Target, protein PilG: MNKTALIIDDSATARIGIKNMLQNLGYTAHTANNGLDALERVLSVQPDVILLDLSMPVLEGTDVLSLLKQHSTTQKIPVIILSGKEGICDRMRAQTLGAVGFLGKPCKAELLTDLLTSLNLTA

Starting design, a 64-residue minibinder: SKYKAALAFVRDVLIERYPELVGPDNILRVFVGGRDYVVDLDPDSDDPLKNLILAAEIYRELLQ

Predicted structure:
């Protein structure tokens, strides 16, 4: 059975691009376009890995990350941060909150593959 | 709606981490950041988005 991923990003271009990369790697890929949608979707999808953008309106990515890591049903799901121009403080804060990896935007397929392999998350 | 599911998610986190702050009526009562808060965590309340934003803010303050 294929692994399942959830991509949480408010950019449609980013969601589609990363979804296509994950599908090419054999994942079943789902998307959420904001933090609110993400919290609902994670419970229904039960993904094996989450890719989470930090720069989202209303419910910020660090809030989503913190909530996921404190909820007993979701805390074990590995979360990879998608970062664009976030500062070093944002990355350090996300690591402290329990993120397992970071990818720069625009996401490159080789770097995504390498990260998933290093985390033992490949199909 | 997705606001209701998100508010329920935050309520569950608050109950797990701070069970003393959430009564059986699903009302979060807390003094944090120099302010008193009374927030309805019932997902079926009239304004779940407002309550979610407040609950997330309070949660963020409690983590500090």
């Amino acid at each position: 059975m294929n692994k399942t991923a959830l991509i949480i990003d408010d950019s449609a271009t980013a969601r589609i691009g990363i979804k296509n990369m994950l599908q090419n790697l054999g994942y079943t890929a789902h998307t959420a376009n904001n933090g609110l949608d993400a919290l609902e979707r994670v419970l229904s999808v039960q993904p094996d890995v989450i890719l989470l953008d930090l720069s989202m309106p209303v419910l910020e990515g660090t809030d989503v990350l913190s909530l996921l890591k404190q909820h007993s049903t979701t805390q074990k799901i590995p979360v990879i941060i998608l970062s664009g121009k976030e500062g070093i403080c944002d990355r350090m804060r996300a690591q402290t909150l329990g993120a397992v990896g970071f990818l720069g935007k625009p996401c490159k397929a080789e770097l995504l593959t390498d990260l998933l392999t290093s985390l033992n998350l490949t199909a | 709606s997705k606001y209701k599911a998100a508010l329920a998610f935050v309520r569950d986190v608050l109950i797990e981490r701070y069970p003393e702050l959430v009564g059986p009526d699903n009302i979060l009562r807390v003094f944090v950041g120099g302010r008193d808060y009374v927030v309805d965590l019932d997902p079926d309340s009239d304004d779940p988005l407002k309550n979610l934003i407040l609950a997330a803010e309070i949660y963020r303050e409690l983590l500090q």

The site on PilG was mostly helical, with hydrophobic L36, L39, L43, L67 and L68 among polar residues such as E40, D63, S66, Q70 and H71. The binder faced it with helix 1 and helix 2. All structures and binding effects below were computed rather than measured, so however reasonable they look, they remain predictions. Each candidate was compared with the baseline, meaning the best design up to that point.

The first candidate, K2->S in helix 1, was computed to be neutral and was not kept. The lysine had only grazed target N34, L36 and E40, while the serine settled against L36. That small adjustment apparently added little in this design.

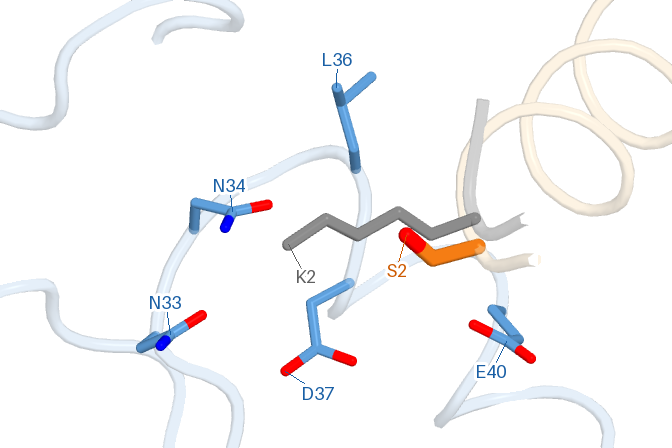
K2->S near target N34, L36 and E40, with the old side chain gray, the new one orange and target residues blue. In every panel, a dashed line is a polar contact in that particular model; some don't hold up in repeat predictions, and the text doesn't count them.

R17->P, further along helix 1, came out as unfavorable. The arginine had brushed target Q70, and with proline the binder had no reliable predicted placement. Proline lacks a backbone NH and restricts the chain, so a disturbed helix may have mattered more than the lost contact.

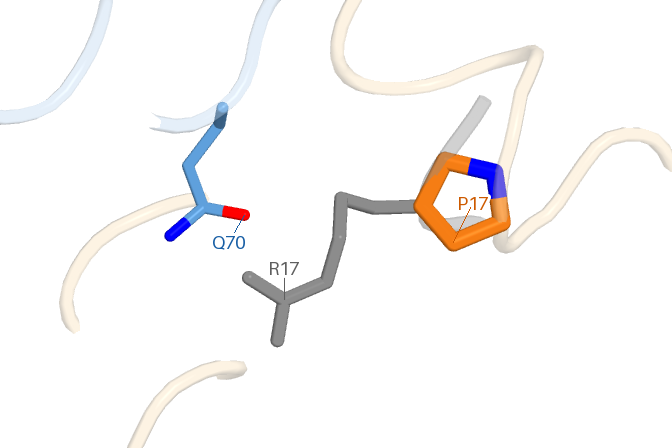
R17->P beside target Q70.

Combining F9->S in helix 1 with Y59->I in helix 2 was computed to be unfavorable. Binder F9 had nestled among target L39, L43, L67, L68, H71 and T74, while Y59 had rested on target S66 and L67 and hydrogen-bonded to S66. The new complex was uncertain. Losing aromatic packing was a plausible cause, but the blame could not be divided.

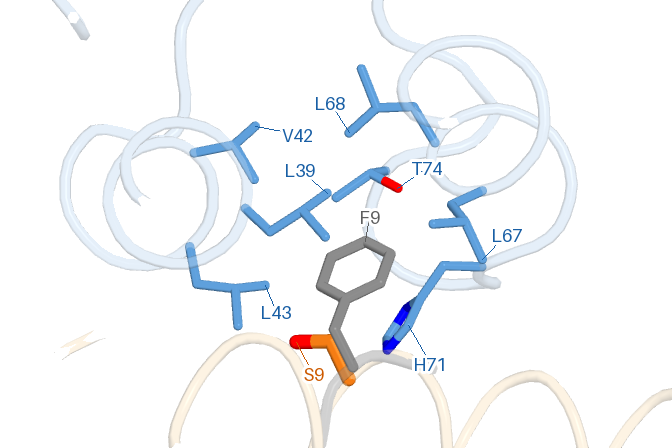
F9->S, overlaid on the baseline pose, among target L39, L43, L67, L68 and H71.

For V10->R in helix 1, the prediction was unfavorable. Valine had lain against target L67, and the arginine variant found no dependable binding mode. A long, charged side chain probably suited that leucine surface less well than a compact, nonpolar one.

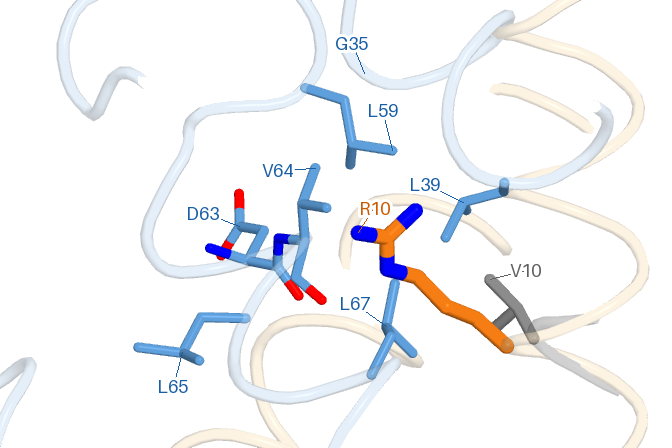
V10->R, superimposed on the baseline pose, near target L39, D63 and L67.

The helix 1 pair Y3->I and F9->L was computed to be unfavorable. Binder Y3 had touched target L36, and F9 had occupied the leucine-rich patch. Both replacements were hydrophobic, so hydrophobicity alone seemed insufficient, although the model was too uncertain to show what either one did.

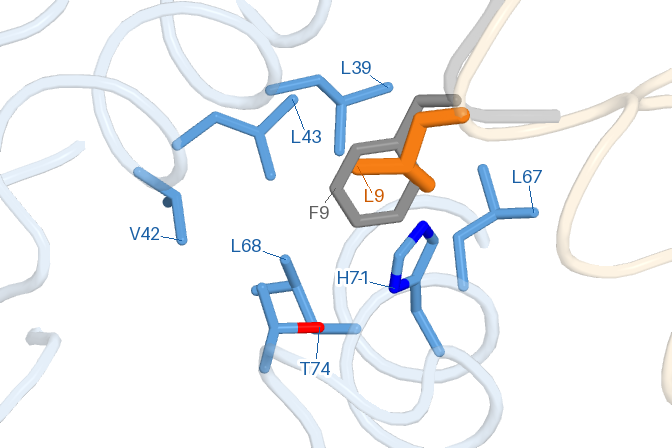
F9->L with target L39, L43, L67, L68 and H71.

A6->I in helix 1, together with R60->Q in helix 2, gave an unfavorable prediction. The alanine had fitted against target L36 and L39, and the arginine had formed a salt bridge with target D63. No trustworthy pose emerged. Crowding by the branched isoleucine, loss of the charge pair, or both could have been responsible.

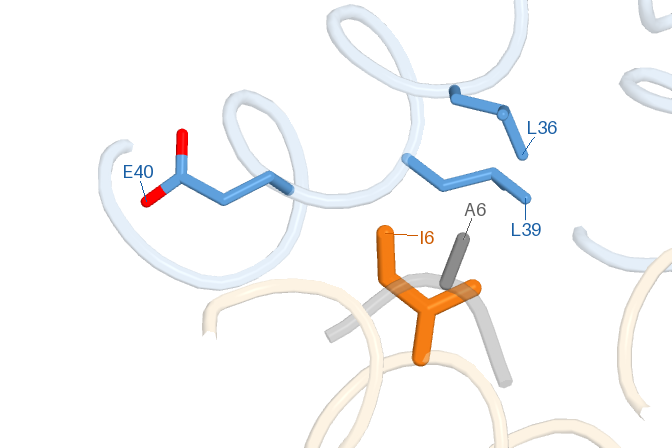
A6->I next to target L36, L39 and E40.

Y59->F in helix 2 was computed to be strongly favorable and became the baseline. Removing the hydroxyl gave up the hydrogen bond to target S66, but the ring stayed against S66 and L67 and also reached Q70. A hydroxyl must shed water to enter an interface, and this one's hydrogen bond may not have repaid that cost. Phenylalanine presumably offered the packing without the penalty.

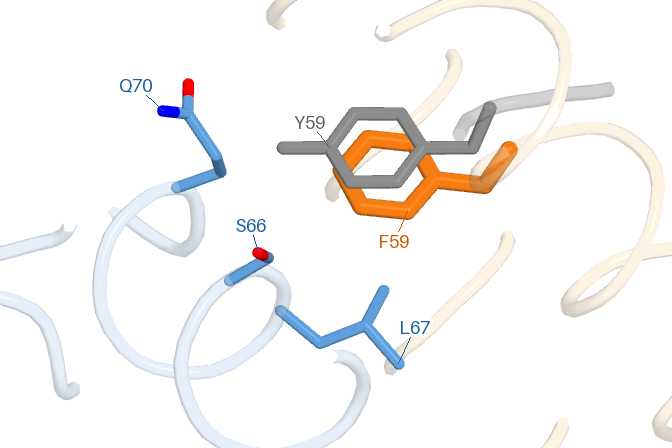
Y59->F alongside target S66, L67 and Q70.

On that baseline, V13->A in helix 1 was predicted to be strongly unfavorable. Valine had contacted target L67, Q70 and H71, and the alanine variant could not be placed with confidence. Trimming the side chain likely left a gap beside the surface covered by binder F9 and F59.

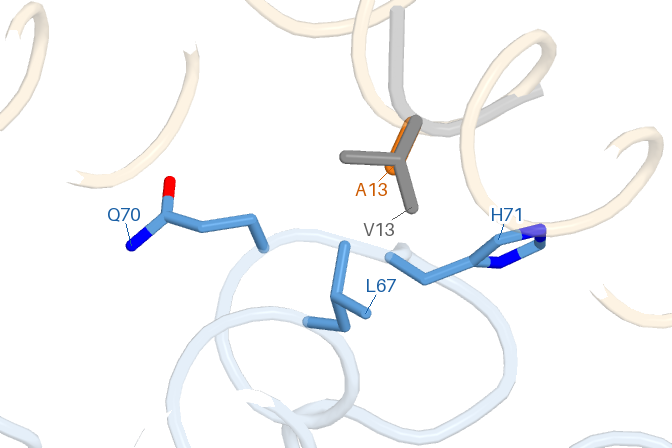
V13->A facing target L67, Q70 and H71.

A candidate carrying F9->Y and F59->L was computed to be highly unfavorable. Binder F9 had filled its hydrophobic patch, here including target V42, and F59 had covered target S66, L67 and Q70. The variant's pose was unresolved. A hydroxyl among the leucines and the loss of the helix 2 ring were both reasonable suspects.

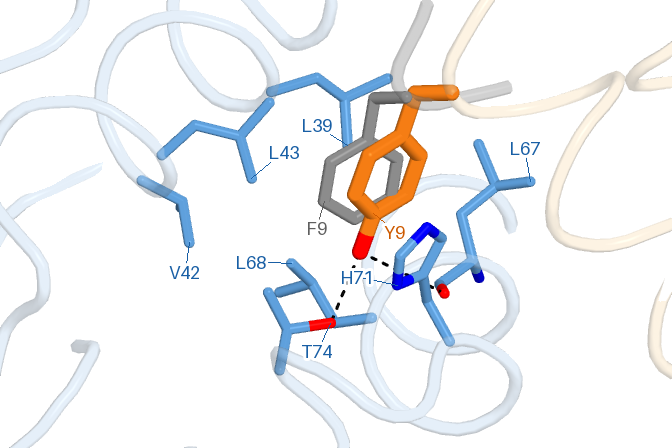
F9->Y amid target L39, V42, L43, L67 and L68.

F9->E on its own came out as strongly unfavorable. The ring's broad contact around target L39, L43, L67 and L68 gave way to an ill-defined complex. This substitution isolated position 9, and suggested that a carboxylate, which is costly to remove from water, could not stand in for a nonpolar ring there.

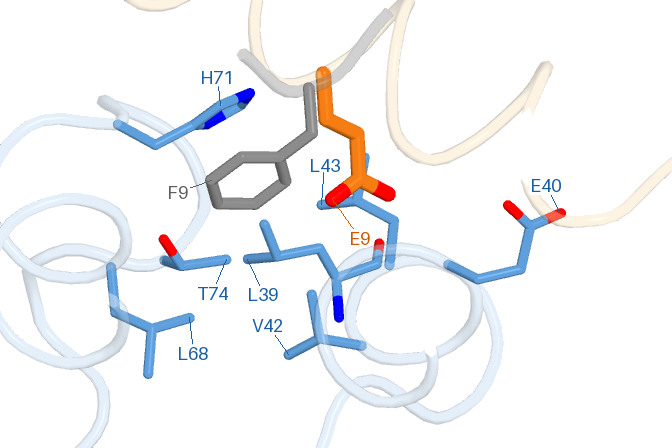
F9->E, laid onto the baseline pose, near target L39, L43, L68 and H71.

With F9->I and the helix 2 substitution A56->G, the computed effect was very unfavorable. Binder A56 had only skimmed target L59, in contrast to the extensive packing of F9, and the new contacts could not be read reliably. Isoleucine may have filled the patch poorly, and flexible glycine may have loosened helix 2.

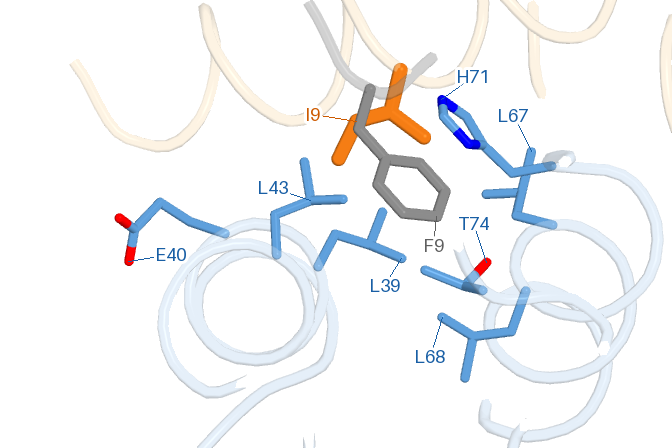
F9->I surrounded by target L39, L43, L67, L68 and H71.

R17->N in helix 1 was computed to be favorable and was carried forward with F59. In the baseline, the arginine had hydrogen-bonded to target Q70, whereas asparagine bonded to that residue's backbone. A shorter side chain loses less freedom when held in place, which could explain the gain. Unlike the earlier proline, it also preserved the binder's backbone NH.

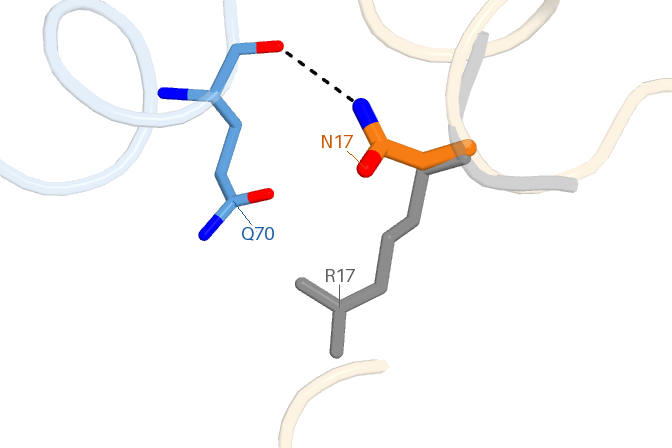
R17->N next to target Q70.

The prediction for I53->R in helix 2 was unfavorable. Isoleucine had leaned on target V58, while arginine found no lasting partner. Elsewhere, binder K2 and A6 gained contact with target L36, but the backbone of binder residues 3 to 5 lost its hydrogen bonds to target E40. The cost may have come from the missing hydrophobic contact, that shift, or both.

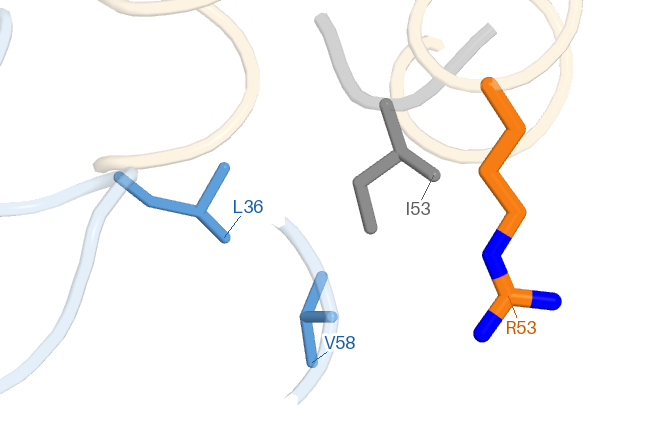
I53->R with target L36 and V58.

Y3->A in helix 1 was computed to be neutral, leaving the baseline unchanged. Tyrosine had lain across target L36 and E40, with its backbone bonded to E40, whereas alanine hardly reached L36. Backbone bonds from binder residues 4 to 6 to E40 also disappeared. In exchange, binder K2 formed a salt bridge with target D37 and binder A6 met L36, which perhaps balanced the losses.

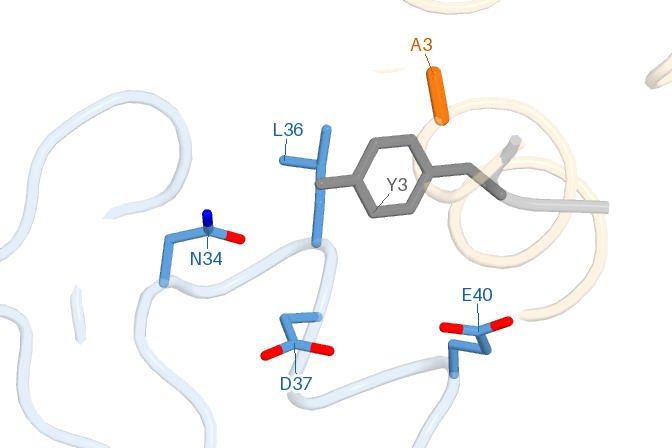
Y3->A near target N34, L36, D37 and E40.

Pairing Y3->H with R60->D was predicted to be strongly unfavorable. Histidine made only glancing contact with target L36, and the backbone bonds to target E40 were lost, much as with alanine. Binder D60 gained a salt bridge to target R93 but put a negative charge beside target D63, the arginine's former partner. That repulsion was the likelier problem, although no candidate tested it alone.

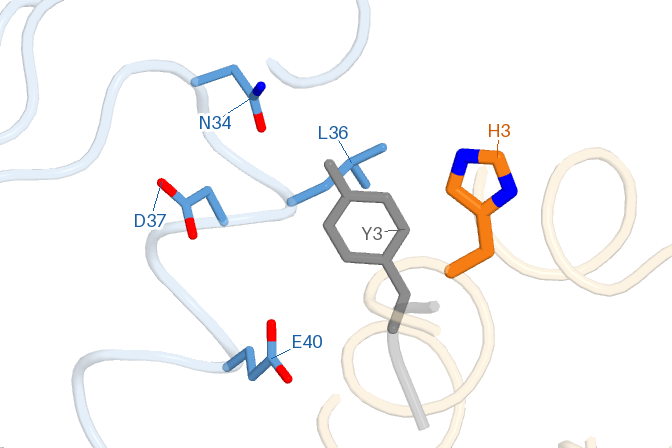
Y3->H beside target N34, L36, D37 and E40.

K2->S and Y3->A together were computed to be favorable, and both were kept. Binder K2 had lacked a stable contact, whereas S2 sat against target L36 and hydrogen-bonded to target E40. Binder A3 only grazed L36, binder A6 gained contact with it, and the earlier backbone bonds to E40 were lost. Each substitution had been neutral alone, though K2->S had been tried on the starting design. One reading was that serine could engage E40 once the neighboring tyrosine was gone.

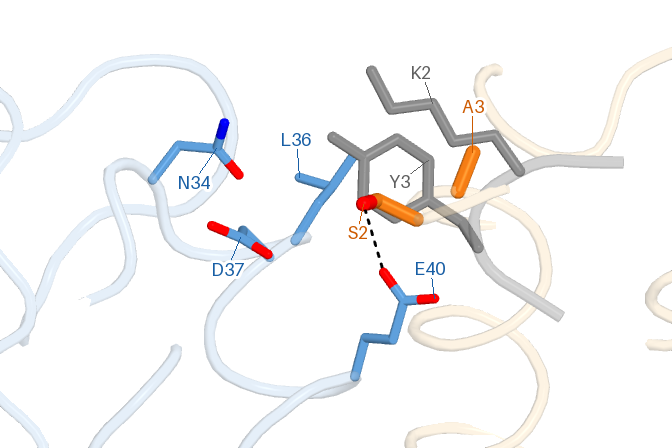
K2->S and Y3->A with target N34, L36, D37 and E40.

The best design overall carried K2->S, Y3->A, R17->N and Y59->F. It was computed to be far more favorable than the start, and its interface was predicted with confidence.

Its sequence: SSAKAALAFVRDVLIENYPELVGPDNILRVFVGGRDYVVDLDPDSDDPLKNLILAAEIFRELLQ

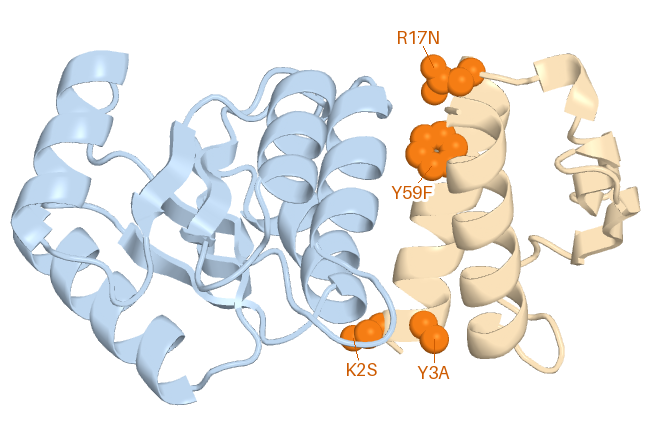
The whole final complex, with the target pale blue, the binder pale orange and side chains that differ from the start as orange spheres.

Against PilG, the predictions favored a closely fitted hydrophobic center: binder F9 in the patch around target L39, L43, L67 and L68, valines at binder positions 10 and 13, and phenylalanine rather than tyrosine at 59. Nonpolar contacts continued outward, with binder A6 and L52 on target L36 and binder I53 on target V58. Around that center, the preferred design paired binder S2 with target E40, binder E16 with target S72, binder N17 with the backbone of target Q70, and binder R60 with target D63. Serine at position 2 was favored in combination with alanine at 3.

The predictions disfavored glutamate at binder position 9, arginine at 10 or 53, shrinking V13, and proline at 17. Every candidate that replaced F9 or R60 also fared worse, though most of that evidence came from paired substitutions, as did the more tentative warnings against bulk at 6 and glycine at 56.